The target was a cupin from Gammaproteobacteria, possibly one domain of a larger protein: MSIFHPERLPDLELVGYLHRWCVIPRSRGKNQYLHHILSGDEPVFHDHPWDFRSLILSGGYTEMTPEGPVERNPGDVYDKTATDLHYIATVKPDTWTMIFTGPTIRDWGFQIDGQWIAHEAYENRPLTAITRNGYDHDSM

The starting binder was a nanobody (VHH), numbered here sequentially along its chain: QVQLVESGGALVQPGGSLRLSCAASGFTLSNSYVRWYRQAPGKEREWVAGMSMVLGKPSYEDSVKGRFTISRDDARNTVYLQMNSLKPEDTAVYYCNVVTEDEYWGQGTQVTVSS

Backbone model:
Amino acid sequence: MSIFHPERLPDLELVGYLHRWCVIPRSRGKNQYLHHILSGDEPVFHDHPWDFRSLILSGGYTEMTPEGPVERNPGDVYDKTATDLHYIATVKPDTWTMIFTGPTIRDWGFQIDGQWIAHEAYENRPLTAITRNGYDHDSM
Amino acid sequence: QVQLVESGGALVQPGGSLRLSCAASGFTLSNSYVRWYRQAPGKEREWVAGMSMVLGKPSYEDSVKGRFTISRDDARNTVYLQMNSLKPEDTAVYYCNVVTEDEYWGQGTQVTVSS
Repeated sequence: MSIFHPERLPDLELVGYLHRWCVIPRSRGKNQYLHHILSGDEPVFHDHPWDFRSLILSGGYTEMTPEGPVERNPGDVYDKTATDLHYIATVKPDTWTMIFTGPTIRDWGFQIDGQWIAHEAYENRPLTAITRNGYDHDSM
Repeated sequence: QVQLVESGGALVQPGGSLRLSCAASGFTLSNSYVRWYRQAPGKEREWVAGMSMVLGKPSYEDSVKGRFTISRDDARNTVYLQMNSLKPEDTAVYYCNVVTEDEYWGQGTQVTVSS
């Protein structure tokens, strides 16, 4: 059961994967995103365009990092710099997180076979994205 | 200025009840996760319970589940920990912790359960 959104559609919807709500007005500075995580990432390490803090509100997941898997449970909080690599693997039912981002400071991408590839180049296939604000979707 | 103020700690007999309060000022709790920790003498601080204020969803450490209940009063910007069926093992300083963009701690309130 969710308290936040019973009638409000997400600002960004990646079908079957991730729904995002902008808790404060979206900007190139700090942002606050509410995420409903429906499934894990592709098992490919990626980074981000900003530093961030993730707060697990409900459910949880296994975070894969170059140093190994980490279990993330409700109430857990962790910080990442923009260049830290990870992906989310096993996602429990009803997983919700809050993401607090710093300013956009770089492009982001995927680490494949020892090479970093910008997300535009890697995602040469269409992403399904539905947004109320027409805003650019960044990594999760 | 952000402040967290706990209150409600007291001496109580086994089987008794107490309600702790954590009142926040300087921001609303609506975008936060509120956590209760406790620390007994000579022990490490341990997580007891938490609540997503965005979702209104509580979670509890196994040893307190069914005995402790988190609730909220949005008008007072306050979270409560109702502690029932108290045991001597529950004796500790209880801390309120709030995670937002930053992390904040209260000063702690002493709970003593003694026959």

The site was a largely hydrophobic stretch of the target's strands and the loops beside them. From the binder's CDR1, Y33 lay against target L55, L57, P74 and G75, and R35 hydrogen-bonded to the backbone of G75. In CDR2, S52 rested on target L57, V54 on F4 and L34, and binder L55 on L57 and W96, while K57 touched target M1 and formed a salt bridge with D94. In CDR3, V99 covered target L55 and V77, and E101 paired with K30 and leaned on F100.

All structures and binding outcomes here came from computational prediction, and none was measured in an assay. Each candidate was built on the incumbent, the best design up to that point, and compared with it.

The first candidate carried G56Q and showed a loss of predicted affinity relative to the starting design, which remained the incumbent. G56, in CDR2, had made no steady contact with the target, yet with glutamine there the complex could not be modelled confidently. Glycine allows backbone conformations that other residues disfavor, so the loop may have needed it for its shape.

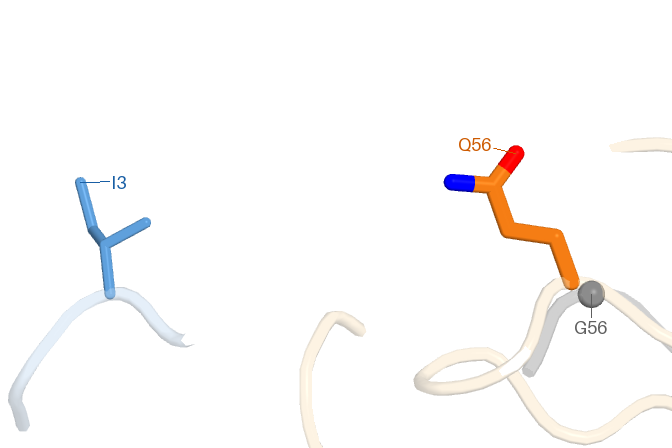
G56Q near target I3, with the old side chain in gray, the new one in orange and target residues in blue. These views use one predicted model apiece and draw its polar contacts as dashes; only those that persist from model to model count as bonds in the text.

Modelled engagement of the target intensified with N31S/S52A/D102N, which became the incumbent. The mutated positions changed little in their own contacts. S31 grazed target V23, Q32 and F100 as asparagine had, though no longer M98; A52 stayed on L57; and N102 remained at the edge of R53. Elsewhere, binder Y33 gained hydrogen bonds to the backbone of target I56 and G75, R35 settled against G75, and binder L55 came off L57. Smaller side chains at 31 and 52 may have let the binder seat differently, but no single mutation could be credited.

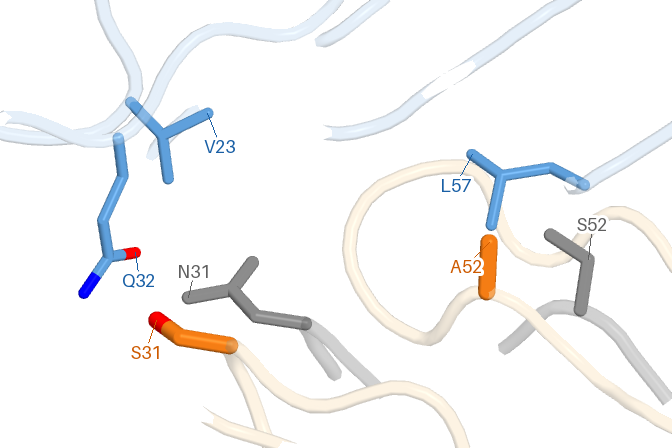
N31S and S52A with target V23, Q32 and L57.

Carrying S31T/Y33H/R35D/N102G, the binder was predicted to bind far worse than the incumbent, and no reliable pose emerged. Binder positions 31 and 102 had been peripheral, whereas Y33 and R35 had both engaged target G75, with Y33 also covering L55 and L57. Histidine offered a smaller, more polar ring, and aspartate reversed the arginine's charge near target D76. Either could have disrupted this patch.

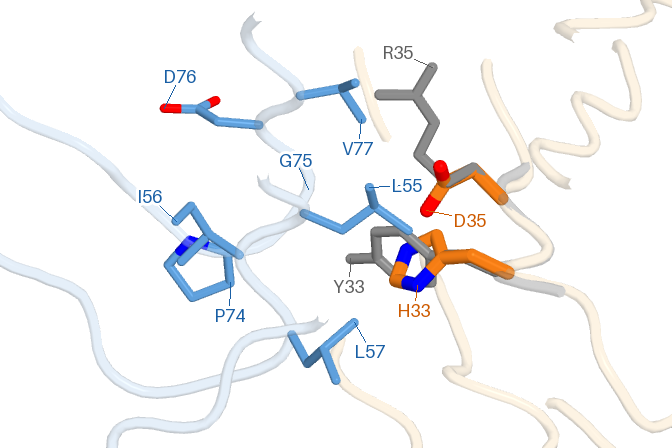
Y33H and R35D, overlaid on the incumbent's pose, with target L55, L57, G75 and D76.

The A52N/T100D/N102D/E103D variant lost much of its predicted affinity and could not be placed with confidence. In the incumbent, A52 had rested on target L57, the backbone of T100 had hydrogen-bonded to R53, and N102 and E103 had only brushed that arginine. Crowding acidic side chains around binder E101 might have distorted CDR3, but without a pose the cause stayed open.

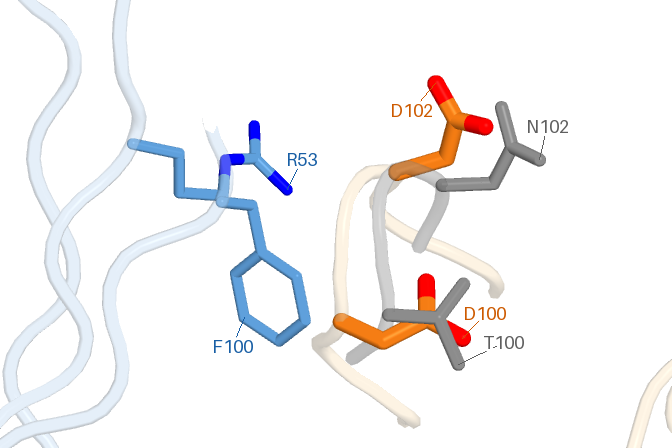
T100D and N102D beside target R53 and F100.

With Y33H alone, the binder was expected to bind the target far less readily, again with no dependable pose. This mutation was therefore sufficient to reproduce the earlier collapse, without R35D. Tyrosine had spread over target L55, L57 and G75 and bonded to the backbone of I56 and G75. Histidine is shorter and less hydrophobic, and probably made a poor cover for the two leucines.

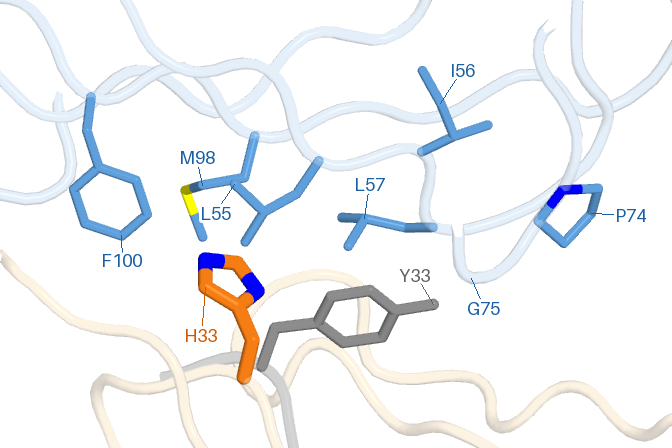
Y33H, overlaid on the incumbent's pose, with target L55, I56, L57 and G75.

Compared with the incumbent, the candidate carrying S30I/S31L/A52N/M53L showed a large loss of computed affinity, and its position on the target was uncertain. Binder S30 and M53 had made no consistent contact, S31 had skimmed target V23, Q32 and F100, and A52 had sat on L57. CDR1 and CDR2 changed together, and the contacts did not reveal which change mattered.

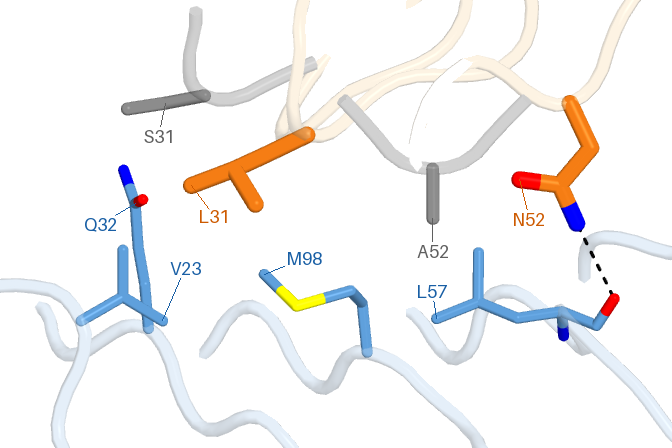
S31L and A52N with target V23, Q32, L57 and M98.

Predicted engagement waned with V99M, which yielded no trustworthy pose. V99, in CDR3, had fitted against target L55 and V77. Methionine is also hydrophobic but is longer and more flexible, so the result suggested a snug space suited to a compact, branched side chain.

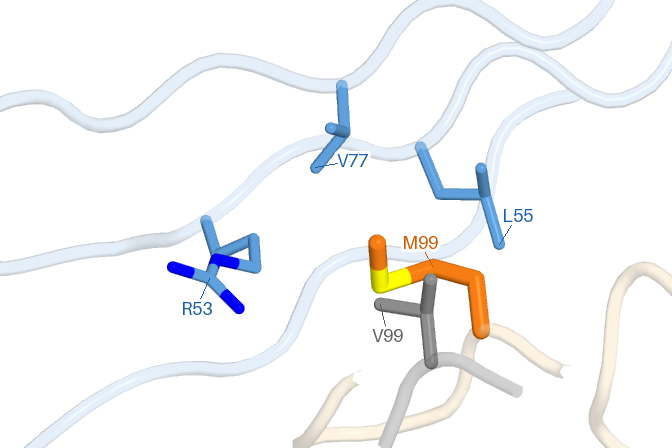
V99M with target R53, L55 and V77.

Carrying S59W, the binder was predicted to bind worse than the incumbent, and the model found no firm placement for it. S59, in CDR2, had hydrogen-bonded to the backbone of target L57. Tryptophan removed the hydroxyl and added a bulky ring close to the target's main chain, where there may have been no room for it.

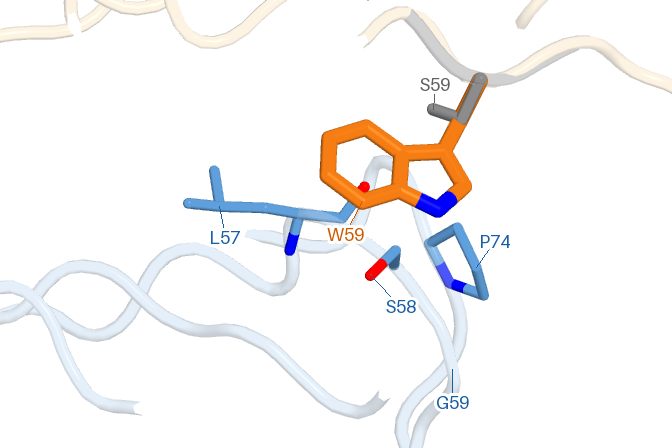
S59W, overlaid on the incumbent's pose, with target L57, S58, G59 and P74.

The S31F variant gained predicted affinity and became the incumbent. Where serine had made only glancing contacts, phenylalanine packed against target F4, V23 and M98, and the pose shifted. Binder Y33 gained contact with P74 and E101 with F100, while Y33 lost its hydrogen bonds to I56 and G75, and R35 no longer packed against G75. Burying a ring in this hydrophobic patch apparently outweighed those losses.

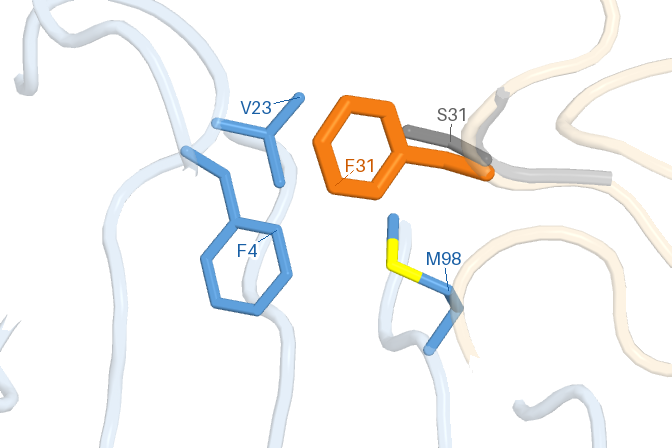
S31F with target F4, V23 and M98, the previous binder overlaid on the new pose.

With F31L/V54T/L55K, the binder was expected to bind far less readily. L31 still reached target F4, V23 and M98, and added L34, so the more evident damage was in CDR2. T54 lost valine's contact with target F4, and K55 merely brushed I3 where leucine had lain on L57 and W96. Binder Y33 also left target L55, and the salt bridge from K57 to D94 broke. Polar side chains probably suited this nonpolar surface poorly, although the mutations were not separated.

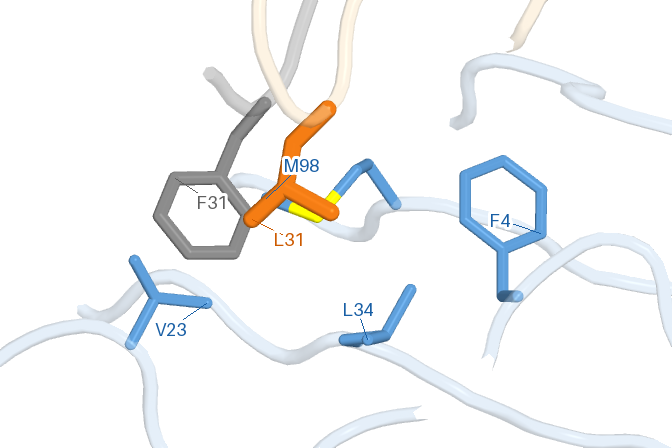
F31L with target F4, V23, L34 and M98.

Relative to the incumbent, F31L/P58K/T100S/N102E brought a loss of modelled affinity. This time L31 kept only target V23, giving up F4 and M98. Binder position 58 stayed clear of the target, while S100 and E102 remained as marginal near R53 as their predecessors. The thinner packing at 31 was the likeliest cause, and together the two F31L candidates suggested that leucine filled this patch less dependably than phenylalanine.

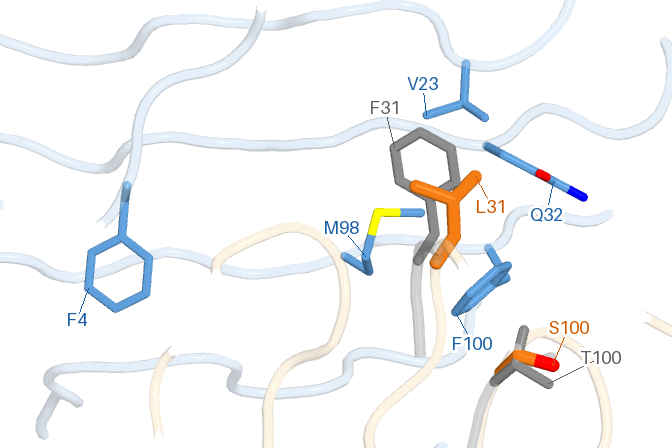
F31L and T100S with target F4, V23, Q32, M98 and F100.

Computed engagement fell sharply with Y33D/T100P/N102Q, and no credible pose remained. Aspartate put a short, charged side chain where binder Y33 had covered target L55, L57, P74 and G75, so the result was consistent with Y33H. T100 and N102 had been only lightly involved near target R53, but proline could also have bent the CDR3 backbone.

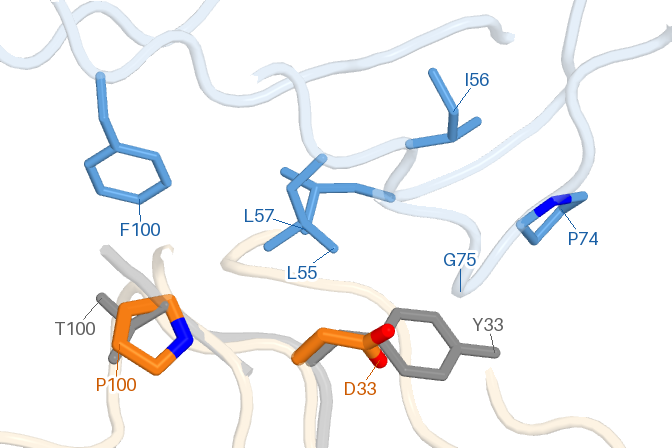
Y33D and T100P, overlaid on the incumbent's pose, with target L55, L57, P74, G75 and F100.

Carrying E103D, the binder was predicted to bind better, and this candidate became the incumbent. E103 had made no lasting contact, whereas D103 formed a salt bridge with target R53, and binder T100 regained its backbone hydrogen bond to that arginine. With the charge unchanged, the shorter side chain presumably held the carboxylate in a better position. E103D had also been in the unsuccessful candidate with several CDR3 aspartates, where the other mutations or the earlier background may have masked its benefit.

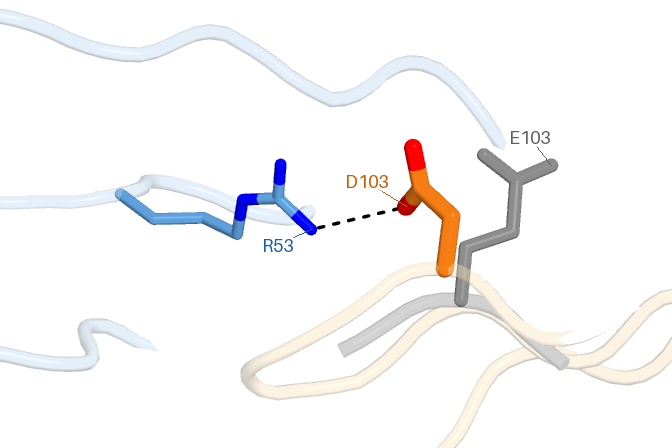
E103D with target R53.

The Y33F/A52N/T100Y variant lost predicted affinity. Its mutated residues were all well engaged: F33 lay on target L55, I56, L57 and G75, though no longer on P74, and N52 traded alanine's packing for a hydrogen bond to the L57 backbone. Y100 kept the backbone bond to R53, hydrogen-bonded to Q32 and packed against Q32 and F100. The cost appeared to lie in CDR2. Although V54 gained target L57, binder L55 lost both L57 and W96, and K57 lost a hydrogen bond to S58.

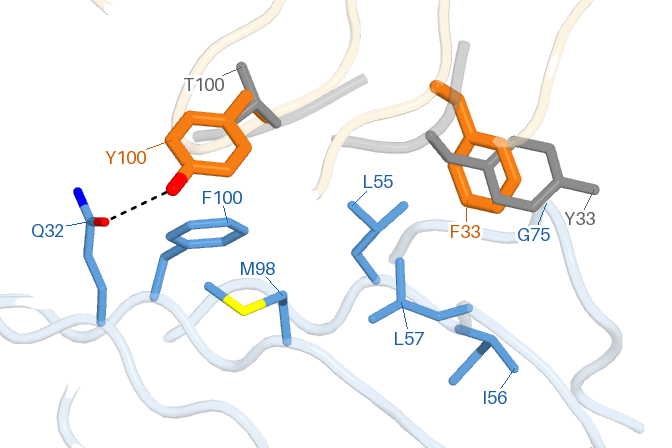
Y33F and T100Y with target Q32, L55, I56, L57, G75 and F100.

With V54F, the binder was expected to bind less readily than the incumbent. Valine had touched only target F4, while phenylalanine also reached P6, L34 and W96, and binder L55 picked up S58. However, binder Y33 lost its contact with L57. In this background, the larger ring may have gained its contacts by easing the binder off that central leucine.

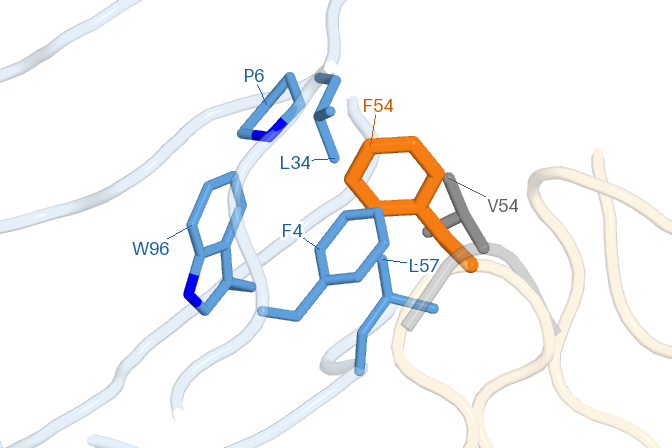
V54F with target F4, P6, L34, L57 and W96.

Against the incumbent, the candidate carrying L55I showed lower predicted affinity. Binder L55 had rested on target L57 and W96, but isoleucine turned to F4 instead. Y33 also lost L57, and binder K57 lost both its hydrogen bond to S58 and its salt bridge with D94. The two side chains are the same size, so branching nearer the backbone probably altered how CDR2 sat.

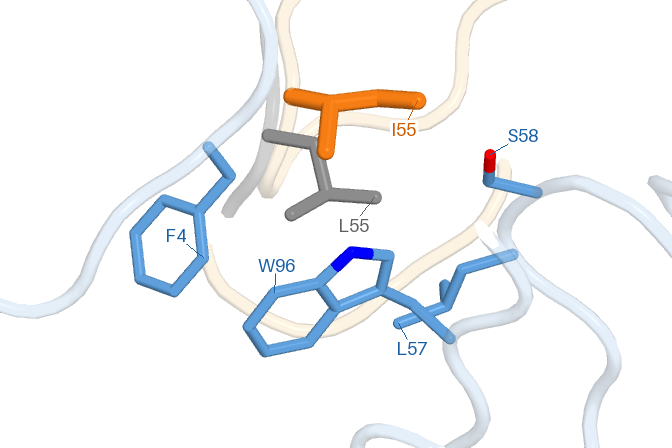
L55I with target F4, L57, S58 and W96.

Modelled engagement intensified greatly with Y33F/A52N/V54F/T100Y, which became the incumbent. F33 held target L55, L57 and G75, N52 bonded to the L57 backbone, and F54 extended from F4 to L57, S58 and W96. Y100 hydrogen-bonded to Q32, kept the backbone bond to R53 and packed on M98 and F100. Binder F31 exchanged V23 for L34 and L57, binder L55 moved from L57 to S58, and R35 gave up its bond to G75.

This candidate united Y33F/A52N/T100Y and V54F, each unfavorable when tried separately. A plausible reading was that F54 covered W96, which the triple mutation had left open, while target L57 stayed covered as it had not been by Y33 with V54F alone.

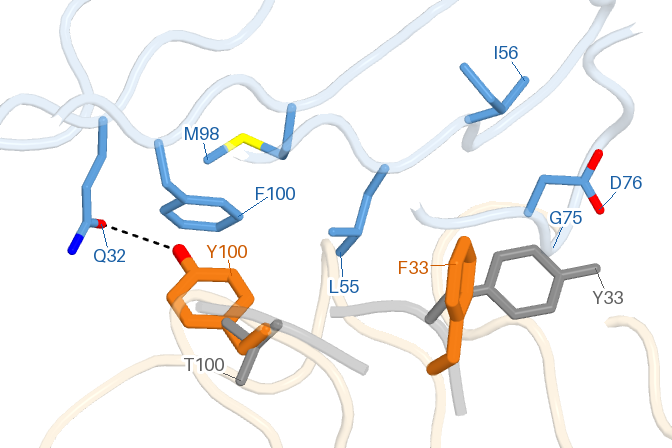
Y33F and T100Y with target Q32, L55, I56, G75, M98 and F100.

That candidate was the best overall, with a confidently modelled interface and far better predicted binding than the start: QVQLVESGGALVQPGGSLRLSCAASGFTLSFSFVRWYRQAPGKEREWVAGMNMFLGKPSYEDSVKGRFTISRDDARNTVYLQMNSLKPEDTAVYYCNVVYENDYWGQGTQVTVSS

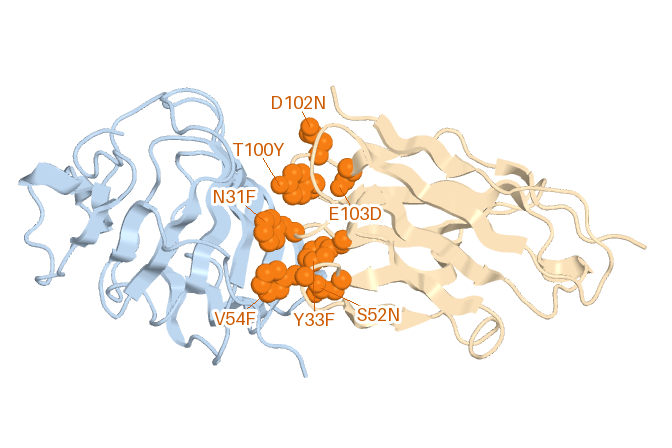
The final complex, with the target in pale blue, the binder in pale orange and side chains that differ from the start as orange spheres.

For this target, the predictions favored broad aromatic cover of the hydrophobic surface: binder F31 on target F4, L34, L57 and M98, tyrosine or phenylalanine at 33 over L55, L57 and G75, and a compact valine at 99 against L55 and V77. F54 on F4, L57 and W96, N52 at the L57 backbone and Y100 against Q32, M98 and F100 were favored as a set with F33, so they are best kept together. At the rim, the models favored acidic side chains, with binder E101 meeting target K30 and D103 meeting R53.

The predictions disfavored histidine at binder position 33, methionine at 99, isoleucine at 55, glutamine in place of G56 and tryptophan at 59. Less certainly, because those mutations came in groups, they also argued against aspartate at 33, polar residues at 54 and 55, and crowding CDR3 with further acidic side chains.